Minibinder design against a Rothia peptidase inhibitor family I36 protein

The starting design was a 76-residue minibinder that met its target with a helix, strands and a loop. The target was a peptidase inhibitor family I36 protein from Rothia, possibly a single domain of it. All structures and binding changes described here came from computer prediction, and none was measured in the lab.

Target sequence: MLASTLALGAIVPLTITPASAVPHCPAGATCLYDDIWFGGRHQTYYNHEVSWIGDYMNDRTSSYVLGATTDREHPYHLFYQHINYGGASFYDRKGKAHSDLRGVYFPGGGNWSDEISSHQHATR

Starting binder sequence: MTDQEAFEKIYSEINKSVKIVAQGLFTKDGNTYTVSYLYEDQEDGDFDEFEVTLYPDRTLTFKNLPKNVDVKNLKV

In silico complex, binder last:
């Protein structure tokens, strides 16, 4: 039943758009991507507290996916500019994603693309 | 006015009334920004979003601000 026969003209033409797909990120995990729109190199962090994301992703993250959670005590995740949870920070709700960190700003200027160095679940 | 300039003015104005301890997302749809912050004295476990609309006369109008934040309109 593949396109080789009649380009599937017998099937009601569905709008087949490339899904603006958010990649799967395991529950409770943090998935960091080098390029915007979840492209390039990436790494999945299973620990809830990551005091350094490591050389592979350091200063490279341009998008992320946060795995969903049922932990009502930790519904948010915090990202930090420096290692060991230092510097400026921003948060998002678990289960969310952000395709382009250039749209997340610092209060004094600049944006969060390539700035994440550590991250942990929020205690608030 | 750029989106980054709008962010900085909104952040600064809110932070005069309450201390922001973490910023959430800052997104735009048309002329309206959706903003969320965590505040030092925030008690509930969920964050609230508020909206800021930029009008052609360069006025920022705020909607759904937390009850302990009193920012009306801001001419930019």
């Amino acid at each position: 039943m593949l396109a080789s026969t009649l380009a599937l003209g017998a099937i009601v033409p569905l709008t087949i758009t490339p899904a603006s797909a958010v990649p799967h990120c395991p529950a409770g995990a943090t998935c960091l991507y080098d390029d915007i729109w979840f492209g390039g190199r990436h790494q999945t962090y299973y620990n809830h507290e990551v005091s350094w994301i490591g050389d592979y992703m350091n200063d490279r993250t341009s998008s992320y996916v946060l795995g969903a959670t049922t932990d009502r005590e930790h519904p948010y995740h915090l990202f930090y500019q420096h290692i060991n949870y230092g510097g400026a920070s921003f948060y998002d709700r678990k289960g969310k994603a952000h395709s382009d960190l250039r749209g997340v700003y610092f209060p004094g200027g600049g944006n969060w693309s390539d700035e994440i160095s550590s991250h942990q679940h929020a205690t608030r | 006015m750029t989106d980054q300039e709008a962010f900085e003015k909104i952040y600064s104005e809110i932070n005069k009334s309450v201390k922001i301890v973490a910023q959430g997302l800052f997104t735009k749809d048309g002329n309206t920004y959706t903003v969320s912050y965590l505040y030092e004295d925030q008690e509930d476990g969920d964050f609230d979003e508020f909206e800021v609309t930029l009008y052609p006369d360069r006025t920022l109008t705020f909607k759904n601000l937390p009850k302990n934040v009193d920012v009306k309109n801001l001419k930019v």

The binder's first helix, through D3, Q4, F7, E8 and Y11, lay along the target loop from Y105 to G110. Its first strand formed a backbone hydrogen bond from Q23 to target Y91, and the following loop set L25 against target D92, H98 and V104, and F26 against Y105. Farther along the binder's sheet, L38, D46 and F47 met a target patch made of Y76, Y91 and R93. Each step mutated the best design up to that point, called the parent. All mutations were in the binder.

Step 1. Q4D changed a helix residue that rested against target Y105 and hydrogen-bonded to the backbone of G110. The mutant was predicted to bind much less avidly than the parent and was dropped. It could not be placed reliably on the target. Aspartate is shorter than glutamine and cannot donate a side-chain hydrogen bond, so it may have been unable to hold the target loop.

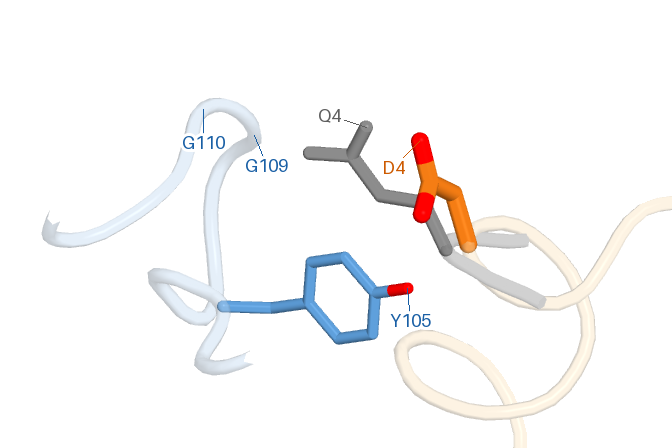
Q4D laid onto the parent's pose near target Y105, G109 and G110, with the old side chain gray, the new one orange and target residues blue. In every panel, a dashed line is a polar contact in that particular model; the text follows the consensus of the predictions, so the two can differ.

Step 2. Q4S, A22I and G24M were made together. Q4 touched target Y105 and G110, A22 in the first strand sat against target Y91, and G24 in the loop only grazed that ring. The computed verdict was detrimental, and the parent stayed. No dependable bound structure emerged. Lost reach at position 4 or added bulk near Y91 could have been responsible, but this variant could not separate them.

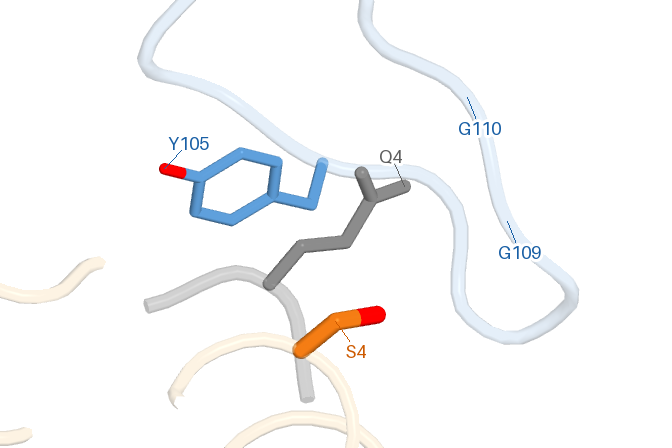
Q4S laid onto the parent's pose, with target Y105, G109 and G110.

Step 3. A22I was made alone, replacing the small alanine that lay against target Y91. The prediction read as a large loss in affinity, so the mutation was discarded. The binding mode again became uncertain. A branched isoleucine probably did not fit where the binder's strand ran close to the target. Why the previous triple mutant, which included it, had suffered less was unclear.

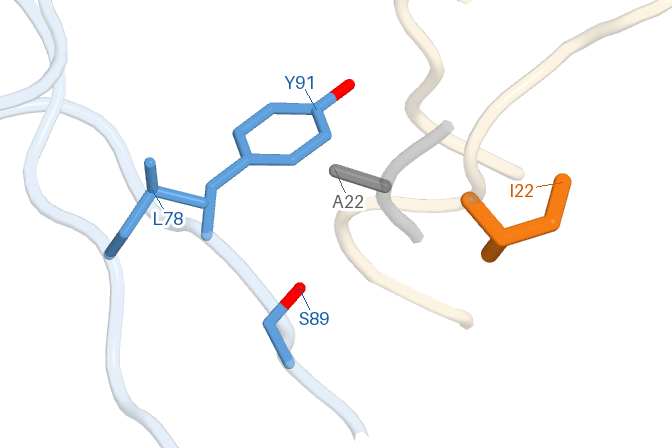
A22I laid onto the parent's pose, with target L78, S89 and Y91.

Step 4. This step combined I14L, Q23E and Y37F. I14, in the helix, had no lasting target contact, and Y37, in the third strand, only brushed target Y91. Q23 lay against target F90 and hydrogen-bonded to the backbones of Y91 and Y105. The variant was modelled to associate far more readily and became the parent. The pose shifted, and E23 kept only the backbone bond to Y91, while L14 and F37 remained peripheral. Binder F26 gained a backbone hydrogen bond with target Y105 and a contact with P107. In the helix, Q4 moved from Y105 to G108, and F7 left Y105 and F106. The benefit seemed to come from reseating the binder, though no single mutation could be credited from this step.

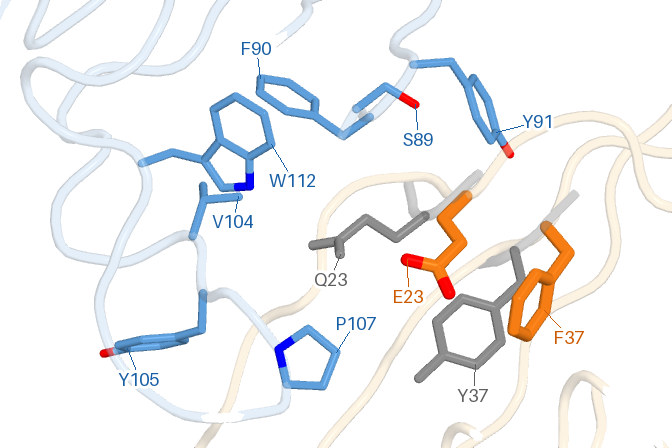
Q23E and Y37F, with target residues including F90, Y91, Y105 and P107.

Step 5. K28F, L38Y and F47D altered the binder's sheet. K28 lay against target Y105, L38 against Y76 and Y91, and F47 against Y76, A122 and R124. Predicted affinity decreased sharply, and the variant was set aside. It had no trustworthy placement. Putting a charge in place of F47 or crowding the tyrosines with a ring at position 38 were plausible causes, but K28F could also have contributed.

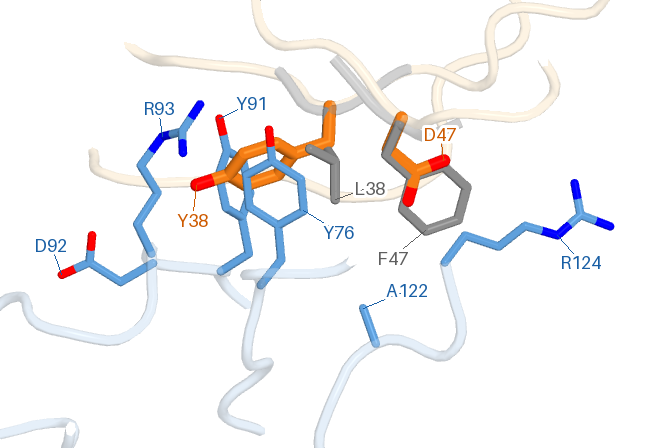
F47D and L38Y laid onto the parent's pose, with target residues including Y76, Y91, A122 and R124.

Step 6. Y33F removed a hydroxyl from a third-strand residue that had no persistent target contact. Relative to the parent, the mutant was predicted to bind better, and it was carried forward. F33 also stayed clear of the target, but binder F26 picked up a contact with target F106. The effect was presumably indirect, perhaps through packing within the binder.

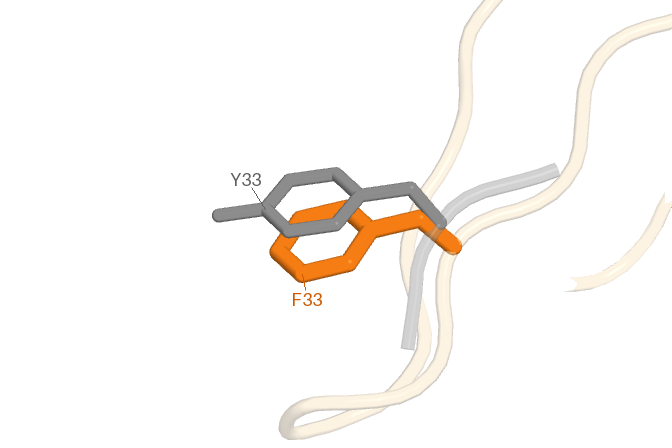
Y33F, with no target residue near enough to be drawn.

Step 7. F26V, S36G and F37Y came together. The loop residue F26 lay across target Y105, F106 and P107 and shared a backbone hydrogen bond with Y105. In the third strand, S36 hydrogen-bonded to target Y91 and F37 skimmed it. The mutant was expected to bind much less avidly and was not kept. Its position on the target was unresolved. It had given up an aromatic ring and a hydrogen-bonding hydroxyl while regaining tyrosine at 37, and any of these might have mattered.

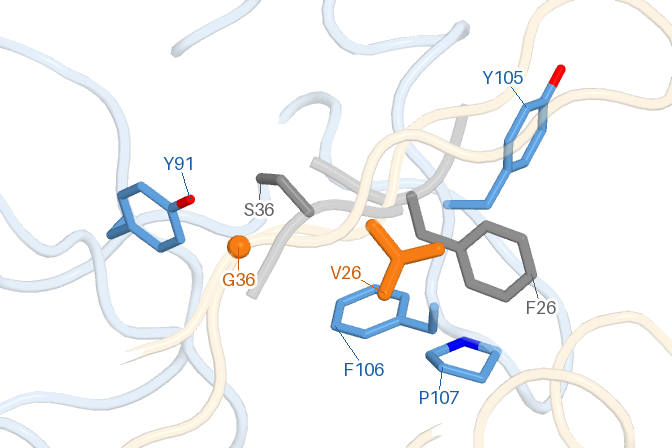
F26V and S36G laid onto the parent's pose, with target Y91, Y105, F106 and P107.

Step 8. L38V shortened the third-strand side chain that touched both target Y76 and Y91. The computed verdict was strongly detrimental, and leucine was retained. No convincing complex was obtained. Valine is also hydrophobic, but it probably lacked the reach to span the two rings.

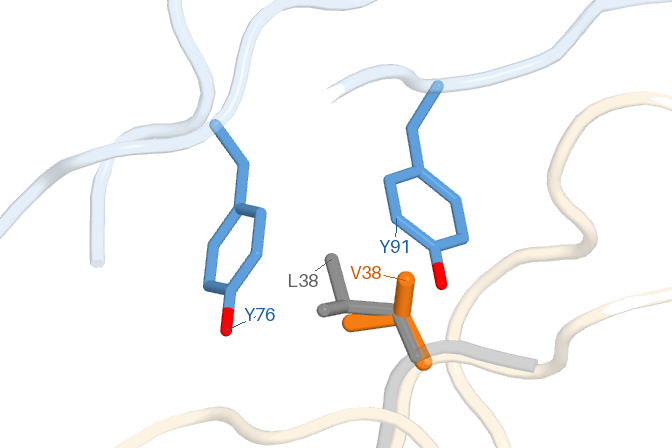
L38V laid onto the parent's pose, with target Y76 and Y91.

Step 9. D48V replaced a fourth-strand residue that made only glancing contact with target Y76. This read as a probable loss in predicted affinity, and the parent was unchanged. V48 had no stable target contact, and its neighbour E49 no longer lay against Y76. The aspartate may have helped position this strand for E49.

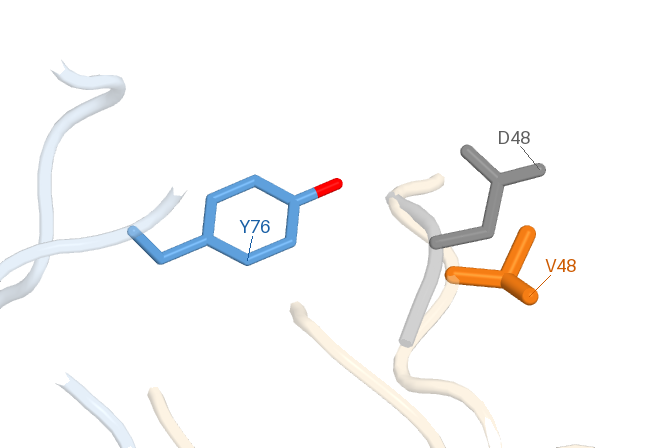
D48V, with target Y76.

Step 10. Q4M, E40K and E49K were introduced at once. Q4 touched target P107 and G108, and E40, in the third strand, formed a salt bridge with target R124. E49, in the fourth, lay against target Y76 and Y91, hydrogen-bonded to Y91 and formed a salt bridge with R93. The variant was modelled to associate far less readily and was rejected. It found no well-defined pose. Lysines facing the target's arginines would turn attraction into repulsion, a likely explanation, although none of these mutations was tested alone.

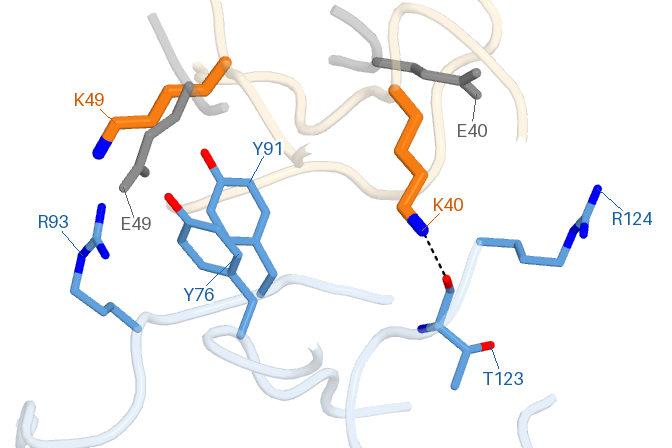
E49K and E40K, with target residues including Y76, Y91, R93 and R124.

Step 11. F37Y, on its own, restored the starting tyrosine at a position that only brushed target Y91. Predicted affinity fell steeply, so phenylalanine stayed. The complex could no longer be modelled with confidence. So faint a contact did not explain the result, and the hydroxyl may instead have disturbed the binder's own packing. This suggested that Y37F had contributed in step 4, and that its reversal could have been enough to cause the loss in step 7.

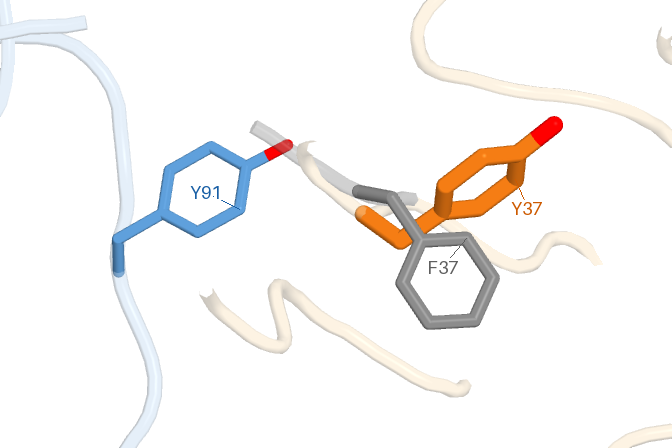
F37Y, with target Y91.

Step 12. E23M changed the first-strand residue whose backbone hydrogen-bonded to target Y91. The mutant was predicted to bind worse than the parent and was dropped. M23 kept that bond and leaned on target Y105, while binder Q4, E8 and V21 gained hydrogen bonds to F106, G108 and S89, respectively. However, Q4 no longer rested on G108, and F26 lost both its backbone bond with Y105 and its contact with F106. The new interactions apparently did not make up for the loosened hold of F26.

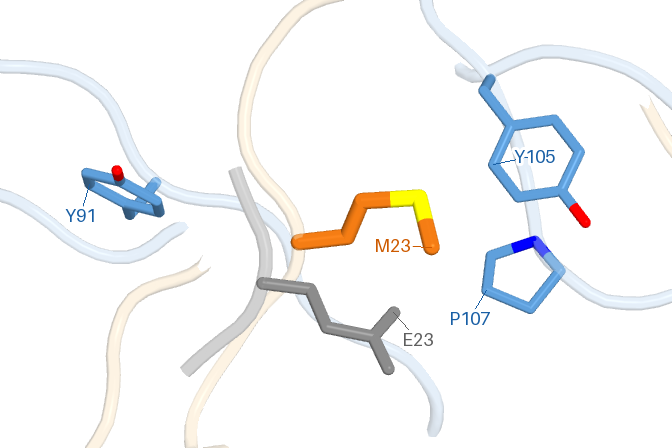
E23M, with target Y91, Y105 and P107.

Step 13. F47L replaced the fourth-strand ring that lay against target Y76, A122 and R124. The mutant was expected to bind about as well as the parent, which was kept. L47 still touched Y76 and R124 but not A122. A sizeable hydrophobic side chain therefore seemed sufficient here, with no need for an aromatic ring.

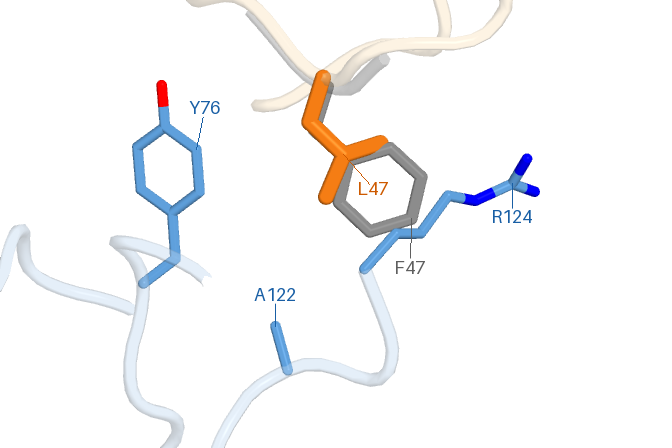
F47L, with target Y76, A122 and R124.

Step 14. S36F, F47L and D48W were combined. S36 hydrogen-bonded to target Y91, F47 touched Y76, A122 and R124, and D48 grazed Y76. The computed verdict was heavily detrimental, and the variant was discarded. No reliable pose was found. Since F47L alone had been neutral, suspicion fell on the bulky rings at 36 and 48, the first of which also removed the hydroxyl that bonded to Y91.

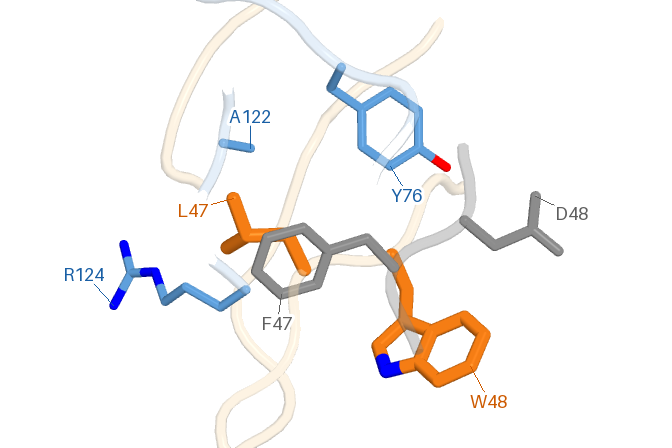
F47L and D48W, with target Y76, A122 and R124.

Step 15. E23K reversed the charge of the residue paired through its backbone with target Y91. The prediction read as a gain in affinity, and the mutant became the parent. K23 kept the pairing and added a hydrogen bond to the backbone of target S89. Binder Q4 gained a backbone bond with target P107, while F26 lost its contact with F106. Lysine's long, flexible side chain probably let its amine reach a backbone carbonyl, a partner that glutamate could not use.

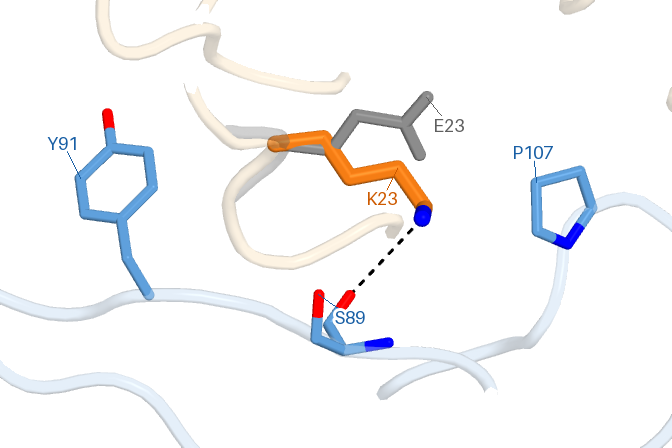
E23K, with target S89, Y91 and P107.

Step 16. K23R exchanged the lysine that bonded to the backbones of target S89 and Y91 for another basic residue. The variant was modelled to associate much less readily, and lysine was retained. R23 kept only the Y91 bond. Binder Q4 also lost its backbone bond with target P107, and L25 lost contact with D92. Positive charge alone was evidently not enough, and arginine's broad, flat end may not have fitted the site.

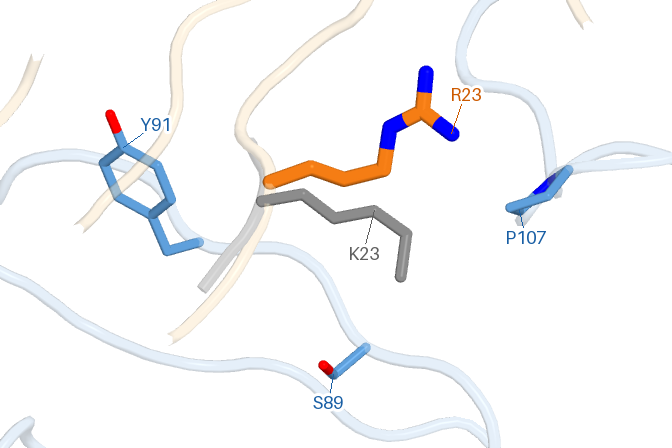
K23R, with target S89, Y91 and P107.

Step 17. F26M replaced the loop phenylalanine that lay against target Y105 and P107 and shared a backbone bond with Y105. Predicted affinity decreased greatly, and the mutation was not adopted. M26 preserved those interactions, but binder F7 lost its contact with P107. The contacts explained only part of so large a drop. A rigid ring may have fitted the tyrosine and proline better than a flexible chain and helped hold F7 in place.

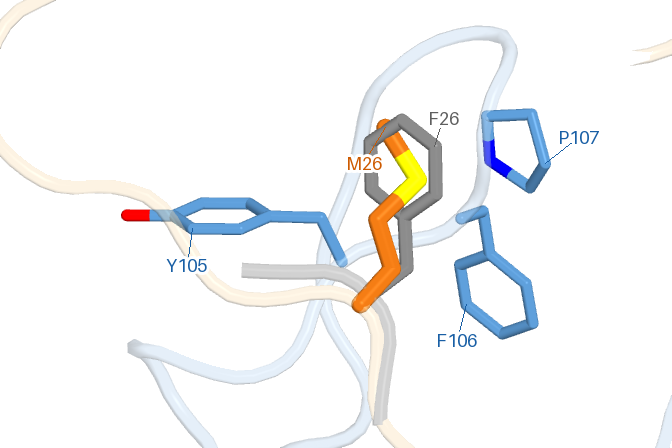
F26M, with target Y105, F106 and P107.

The best design was the one from step 15, which differed from the start by I14L, Q23K, Y33F and Y37F. It was predicted to bind far better than the starting design, with a confidently modelled interface.

Final binder sequence: MTDQEAFEKIYSELNKSVKIVAKGLFTKDGNTFTVSFLYEDQEDGDFDEFEVTLYPDRTLTFKNLPKNVDVKNLKV

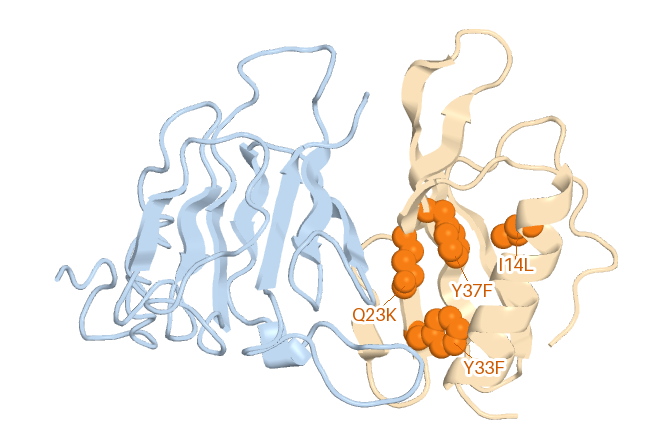
The whole final complex, with the target pale blue, the binder pale orange and the side chains that differ from the start as orange spheres.

The predictions favored a binder that paired a strand with the target's backbone at Y91 and surrounded that tyrosine with closely fitting side chains. These were a small alanine at binder position 22, leucine at 38 spanning target Y76 and Y91, and hydrogen bonds from S36 and E49. Enlarging 22 or shortening 38 was strongly disfavored. At 23, lysine reaching the backbone of target S89 was preferred to glutamate, methionine or arginine.

Along the target's Y105 to G108 loop, the predictions favored an aromatic F26 with its backbone bonded to Y105, supported by binder Q4, F7 and K28, while L25 covered target F90, D92, H98 and V104. On the other side, they favored keeping acidic E40 and E49 opposite target R124 and R93, though the evidence came only from a combined mutant. Position 47 accepted phenylalanine or leucine, and 48 did better as aspartate than as valine. Residues with little or no target contact mattered too, with phenylalanine favored over tyrosine at both 33 and 37.